# Design review: an antibody Fv against a Sphingobium DUF6894 protein

The starting design is an antibody Fv that sits across the strands and a neighbouring helix of a DUF6894 domain-containing protein from Sphingobium. All structures and binding outcomes here are computed, not measured.

Target sequence: MMMPKFRFQIDDGVENDDAWLDLPDLDAARMEAARFMGDMVRDSAVSLWQAGVLQLTAMDENGLYLFEITVMSMDAPALSKTRRS

Starting design: VH: QVQLVQSGAEVKKPGASVKVSCKASGYSFSNRIMHWVRQAPGQGLEWMGRIIPGIDDTKYAPRLQDRVTMTRDTSTSTVYMELSSLRSEDTAVYYCARLGRSYFSYWGQGTTVTVSS VL: DVVMTQSPLSLPVTLGQPASISCKSSQSLLFSNGKTYLNWFQQRPGQSPRRLIYEVSNRDSGVPDRFSGSGSGTDFTLKISRVEAEDVGVYYCMQSLGEHPTFGQGTRLEIK

Co-folded model of the target and the binder:
């Protein structure tokens, strides 16, 4: 079976990676992307707070934009006035 | 700082298997693509495959697909490349690398695998 | 697979003189998002490769400005404006648009 191809781009504001994945359909691509972002936040909380944003963009084999998942972090104003390490 | 530290050199006989490790530090291991690239003596670079550790997704070069397996251990931030049914032409330096479009590329120091009878 | 073809494969250069390396891909490396996925790597003797250039013409941090990249579509060039002794090594182009990355054969730069 020839599986559809999806290009995932992961961007944290400093670095990005692109990869092709073979997934059976758009629903599978959404689920895989959601699982990836969940694992990334859980395993790499430092990256979220350093960048303030983590973003995954999915495109089809022709470069058509399909969906995006964005996770953001920010301090309340009271904390933004204090420098931390 | 990002570091990729690989296991030591190996000498193997034809038909055996080899498993090379690559321990990553200094970045978010789960969400970055790890590639394996090898280089036979005096030859160019050959892409072997890649793993996305967070979702355990692998893709292998077609020429090696029958013989290569890539795995990871997220608790130790380590990826592994195993090549089975070794032949003399598999003698090479094996690198793990981040090849994305980041500001920097990062390569392991290389692991020499020698296959001789 | 996207085939990457470099020329020349051997490049003896006089110290202080310019050098130019050509790379051609079997298909366009321009994606519909407007980006061109062509990279250049340098491998000094006895060392791991390092990236010099990404997206055709962007230098990695710490790469001297005597290195420049240009090109579009399927035709790309790496130039060194004034070759220094530390530039000895093998240079590879690599595409990262296809289903998986592929490298050119390499160009060995030597001081003659």

Binder residues carry HC (heavy chain) or LC (light chain), and unprefixed residues belong to the target. Numbering is sequential along each chain.

The heavy chain meets an acidic stretch with arginines: HC R32 forms salt bridges with D12, E15 and D17, HC R98 with E15, and HC R101 with D18. HC I52 and HC I55 cover a hydrophobic patch around F36. On the light chain, LC F31 lies against R7, W20 and the loop at N62 and G63, while LC E99 pairs with K5.

## 1. HC I33F and LC N33V

Given HC I33F with LC N33V, the model would expect diminished binding. In the starting design, HC I33 rests against D17 and A19 and hydrogen-bonds to D17 through its backbone, while LC N33 only grazes M59. The variant cannot be placed reliably, so its contacts offer no explanation. The starting design remains the running best.

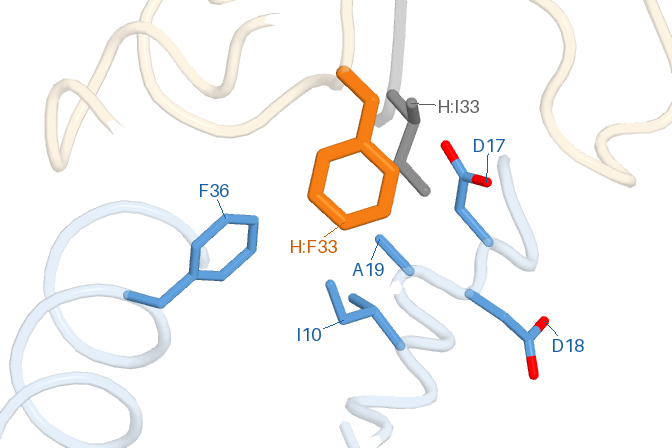
HC I33F near target D17, D18 and A19, with the old side chain gray, the new one orange and target residues blue. Only one of the repeated predictions is pictured each time, with dashes for its possible hydrogen bonds; only those that persist from model to model count as bonds in the text.

## 2. HC N31M/R32E/R101L and LC E99K

HC N31M/R32E/R101L with LC E99K leaves the predicted hold on the target far looser. No dependable pose emerges, but charge is a plausible cause. The mutations remove arginines that paired with D12, E15, D17 and D18, put a glutamate among those acids, and turn the partner of K5 positive. None is carried forward.

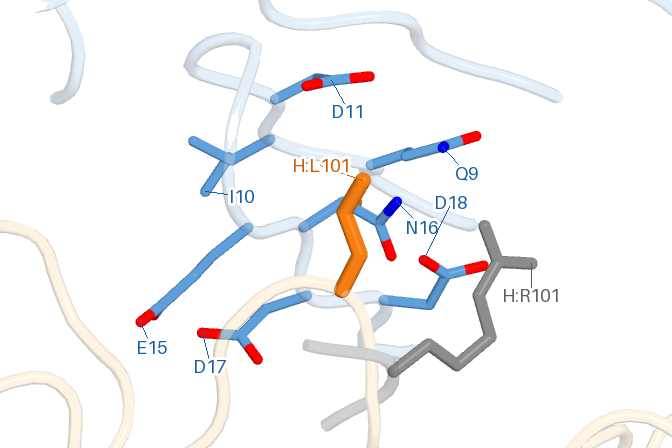
HC R101L, laid onto the earlier design's pose, near target E15, N16, D17 and D18.

## 3. HC I33Q/I55L and LC F31W/Y37W

The HC I33Q/I55L, LC F31W/Y37W variant is predicted to bind about as well as the running best. HC Q33 hydrogen-bonds to D17 and the D18 backbone, HC L55 stays on F36, and LC W31 keeps most of the phenylalanine's contacts. However, LC W37 loses the tyrosine's hydrogen bond to D18, and HC R101 loses one to N16. Gains and losses may cancel, and the starting design stays.

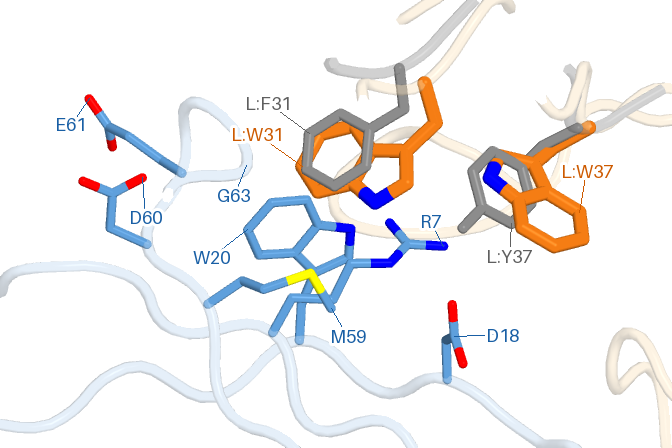
LC F31W/Y37W near target R7, D18, W20 and M59.

## 4. HC S28G/N31R and LC N33D

HC S28G/N31R with LC N33D is flagged for a predicted affinity gain. HC N31 lay against F36 and M40, whereas the arginine reaches D39 and D43, where its charge probably suits the acids despite nearby R42. HC G28 keeps a hydrogen bond to S44, now through its backbone. LC D33 and LC Y37 both gain hydrogen bonds to Q9, although bonds to N16, D17 and D18 are lost. The credit cannot be divided, and this design becomes the running best.

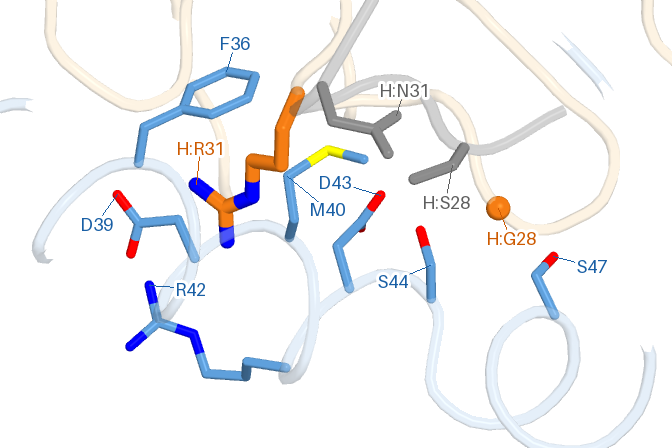
HC S28G/N31R near target D39, R42, D43 and S44.

## 5. HC G54N and LC F31N

HC G54N with LC F31N appears detrimental to modelled binding. HC N54 gains contact with F36 and a hydrogen bond to D39. The small, polar LC N31, however, gives up the ring's packing against R7, W20, M59 and G63, and hydrogen bonds to D43 and Q9 disappear elsewhere. These losses probably outweigh the gain, and design 4 stays.

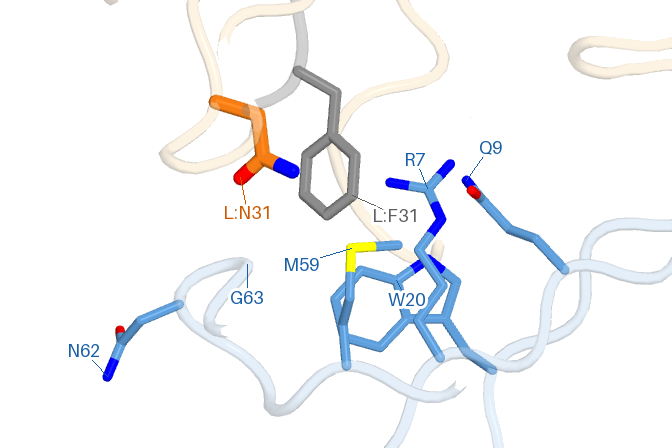
LC F31N near target R7, W20, M59 and G63.

## 6. LC S32G/P101H

Given LC S32G/P101H, improved binding is expected. LC G32 gives up the serine's hydrogen bond to the G63 backbone, while neighbouring LC F31 trades M59 for E61 and N62. Glycine may let the loop settle differently. LC position 101 makes no lasting contact before or after, though an indirect effect is possible. Both mutations enter the running best.

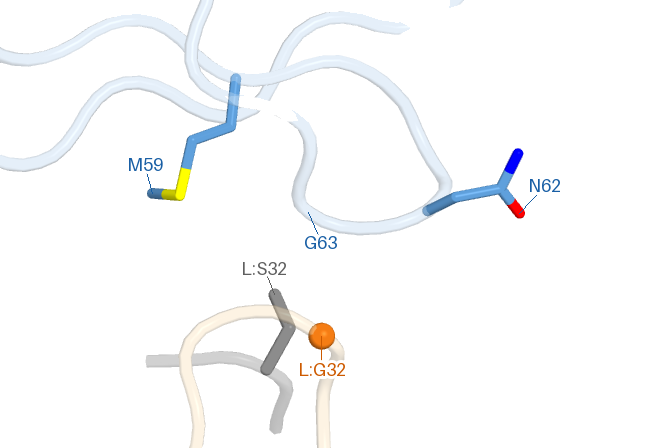
LC S32G near target M59, N62 and G63.

## 7. HC R31N/R50M and LC F31Y/L97G

HC R31N/R50M with LC F31Y/L97G loosens the predicted hold. In the running best, HC R31 forms salt bridges with D39 and D43, which asparagine cannot replace. HC M50 and LC G97 each lose a hydrogen bond to W20, and LC Y31 only skims the surface that phenylalanine covered. Any of these could contribute, and design 6 stays.

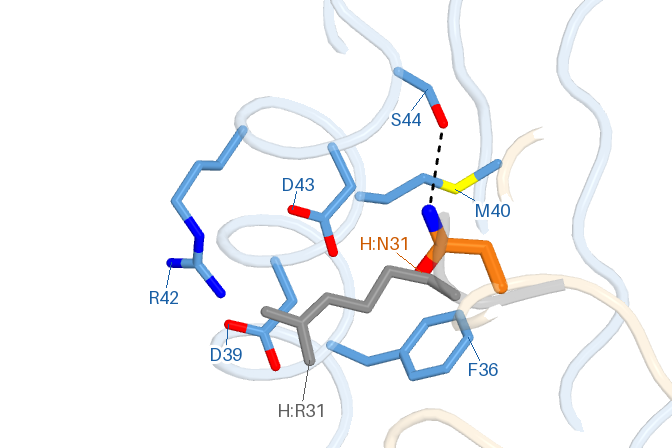
HC R31N near target D39, M40, D43 and S44.

## 8. HC Y27F/R31K/I55L and LC Y37N

The HC Y27F/R31K/I55L, LC Y37N variant is modelled as about equally able to bind. HC K31 lacks the arginine's salt bridges but keeps a positive charge against D39 and D43. HC L55 still covers E32 and F36, HC F27 keeps Q50 but leaves S47, and LC N37 swaps packing against R7 for a hydrogen bond. Largely preserved chemistry may explain the tie, and design 6 stays.

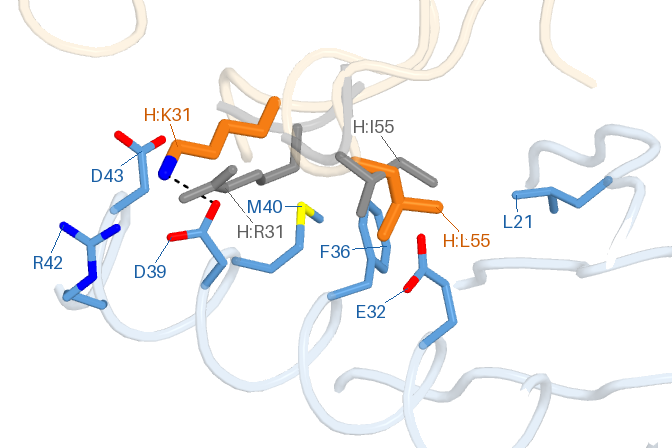
HC R31K/I55L near target E32, F36, D39 and D43.

## 9. HC R31N/R50F and LC Y37D

HC R31N/R50F with LC Y37D is flagged for a large predicted affinity loss. As in design 7, the HC R31 salt bridges and the HC R50 bond to the W20 backbone disappear. LC D37 gains a salt bridge to R7 but also sits near D18, where repulsion may deepen the loss. The running best is unchanged.

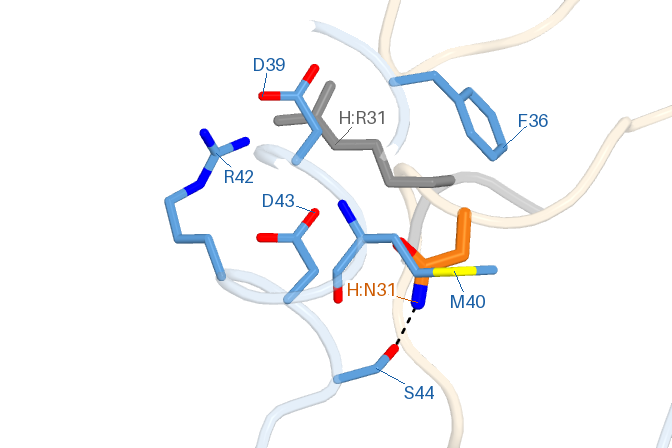
HC R31N near target F36, D39, M40 and D43.

## 10. HC S30A/R32S/P53A/D56G

HC S30A/R32S/P53A/D56G appears beneficial to computed binding. HC S32 gives up the arginine's salt bridges to D12 and E15, but HC R31 shifts over to pair with D12 and hydrogen-bond to the E15 backbone. D43 is now held by the backbones of HC F29 and HC A30. HC positions 53 and 56 make no persistent contact in either design. A rearranged loop may account for the gain, though no mutation is isolated. This design becomes the running best.

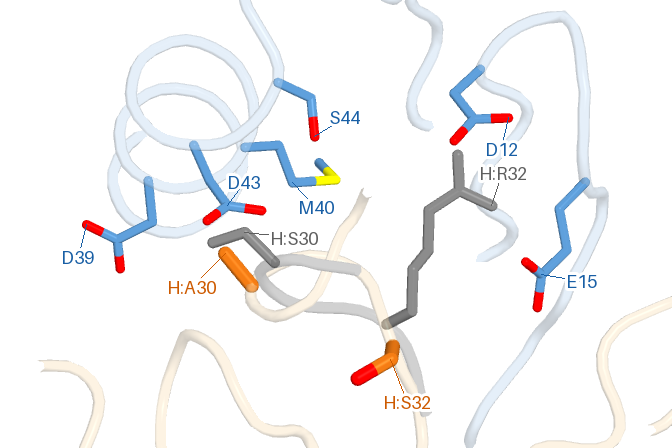
HC S30A/R32S near target D12, E15, D39 and D43.

## 11. HC D57N/S102G

Given HC D57N/S102G, the model would expect essentially unaltered binding. HC N57 lies against L21 as the aspartate did, suggesting that this contact needs no charge. HC G102 loses contact with E15, perhaps offset by a new salt bridge between HC R101 and D17. Design 10 stays.

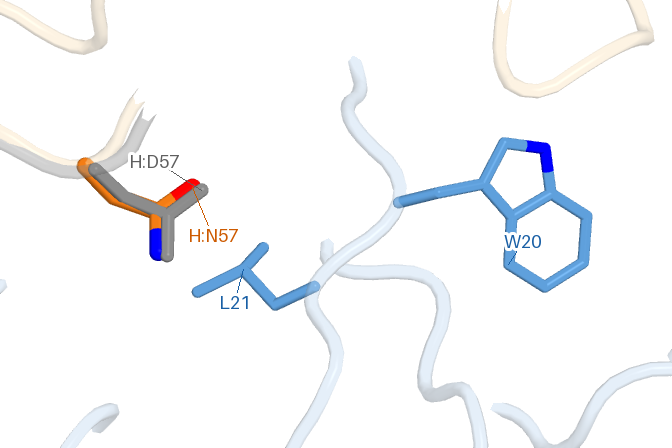
HC D57N near target W20 and L21.

## 12. HC I33H/S102F and LC L97R

HC I33H/S102F with LC L97R leaves the predicted hold far looser. HC H33 adds contact with A19 and a hydrogen bond to the D18 backbone. However, HC F102 and HC R31 both lose E15, and LC R97 loses the backbone bond to W20. The bulkier side chains may unseat the binder. None is kept.

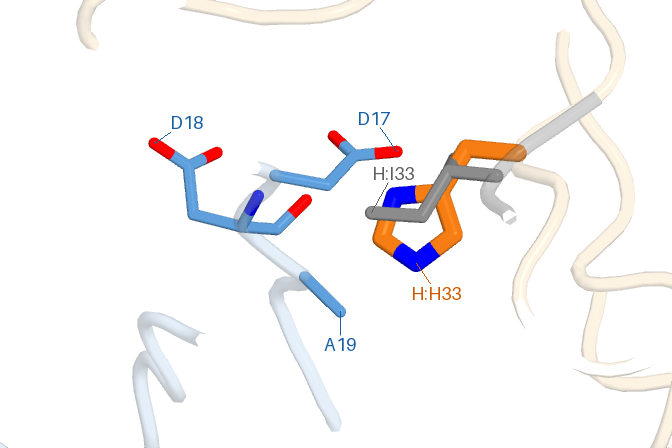
HC I33H near target D17, D18 and A19.

## 13. HC I52L/L99G/S102G

The HC I52L/L99G/S102G variant is predicted to be less able to bind. HC I52 spans A19, L21 and F36, whereas leucine keeps only L21. HC G102 again loses E15, but that mutation was tolerated in design 11. Suspicion therefore falls on the lost hydrophobic packing, or on extra loop flexibility from HC L99G, a position with only marginal target contact. Design 10 stays.

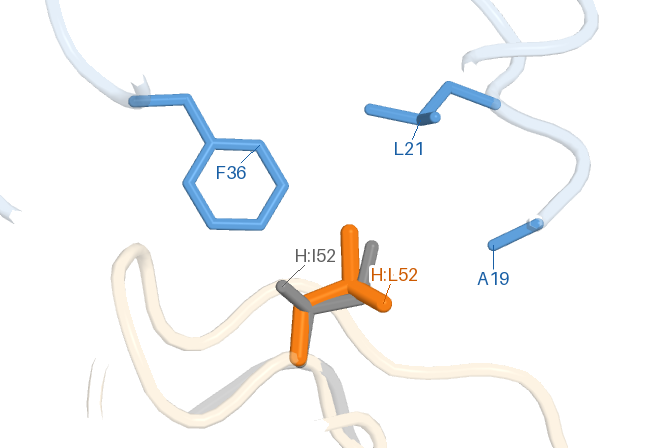
HC I52L near target A19, L21 and F36.

## 14. HC R31T/S102N

HC R31T/S102N is flagged for a predicted affinity loss. HC T31 rests against F36 and M40, without the arginine's links to D12 and E15. HC N102 only brushes E15, where serine fitted closely. Both changes plausibly weaken the grip on this acidic loop, and neither is kept.

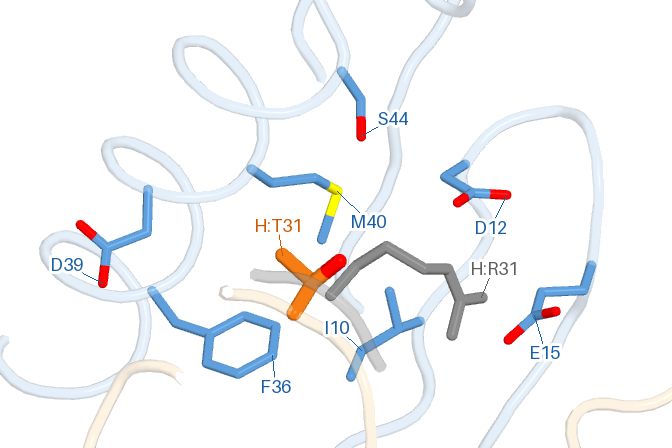
HC R31T near target D12, E15, F36 and M40.

## 15. HC R31N/D57N

HC R31N/D57N appears detrimental to predicted binding. HC N31 replaces the D12 salt bridge with a hydrogen bond and loses E15, while HC N57 stays on L21. Since HC D57N was tolerated in design 11, losing the arginine is the likelier cause. The running best is unchanged.

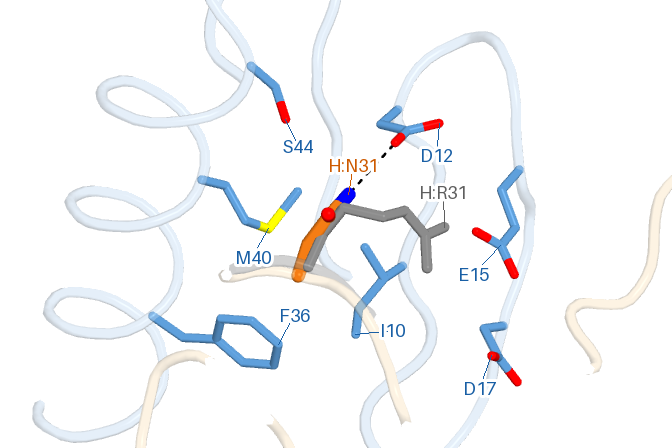
HC R31N near target D12, E15 and M40.

## The final design and what the target wants

Design 10 is the overall best, with far better predicted binding than the start and a confidently modelled interface. It carries HC S28G/S30A/N31R/R32S/P53A/D56G and LC S32G/N33D/P101H.

Final design: VH: QVQLVQSGAEVKKPGASVKVSCKASGYGFARSIMHWVRQAPGQGLEWMGRIIAGIGDTKYAPRLQDRVTMTRDTSTSTVYMELSSLRSEDTAVYYCARLGRSYFSYWGQGTTVTVSS VL: DVVMTQSPLSLPVTLGQPASISCKSSQSLLFGDGKTYLNWFQQRPGQSPRRLIYEVSNRDSGVPDRFSGSGSGTDFTLKISRVEAEDVGVYYCMQSLGEHHTFGQGTRLEIK

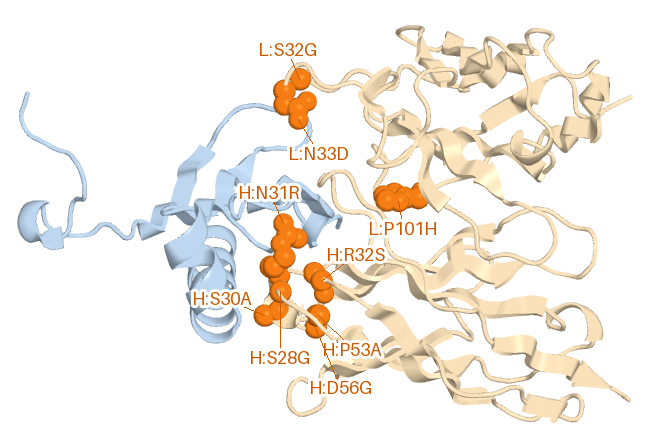
The final complex, with the target pale blue, the binder pale orange and side chains that differ from the start as orange spheres.

The predictions favor positive charge facing the target's acids: HC R31 at D12, HC R98 at E15 and HC R101 at D18. Every design that replaces HC R31 with a neutral residue fares worse, while lysine is tolerated in the earlier arrangement facing D39 and D43. HC R32 seems dispensable once HC R31 can take its place.

They also favor hydrophobic cover around L21 and F36, with isoleucine at HC 52 and isoleucine or leucine at HC 55. Around R7 and W20, they favor phenylalanine or tryptophan at LC 31, along with hydrogen bonds from HC R50 and the LC L97 backbone. Small residues suit HC 30, HC 102 and LC 32.

Because mutations always come in groups, these preferences are inferences. On that basis, the predictions argue against aromatic rings at HC 33, larger residues at HC 102, hydrophobic replacements for HC R50, asparagine or tyrosine at LC 31, and new acids facing the stretch from D12 to D18.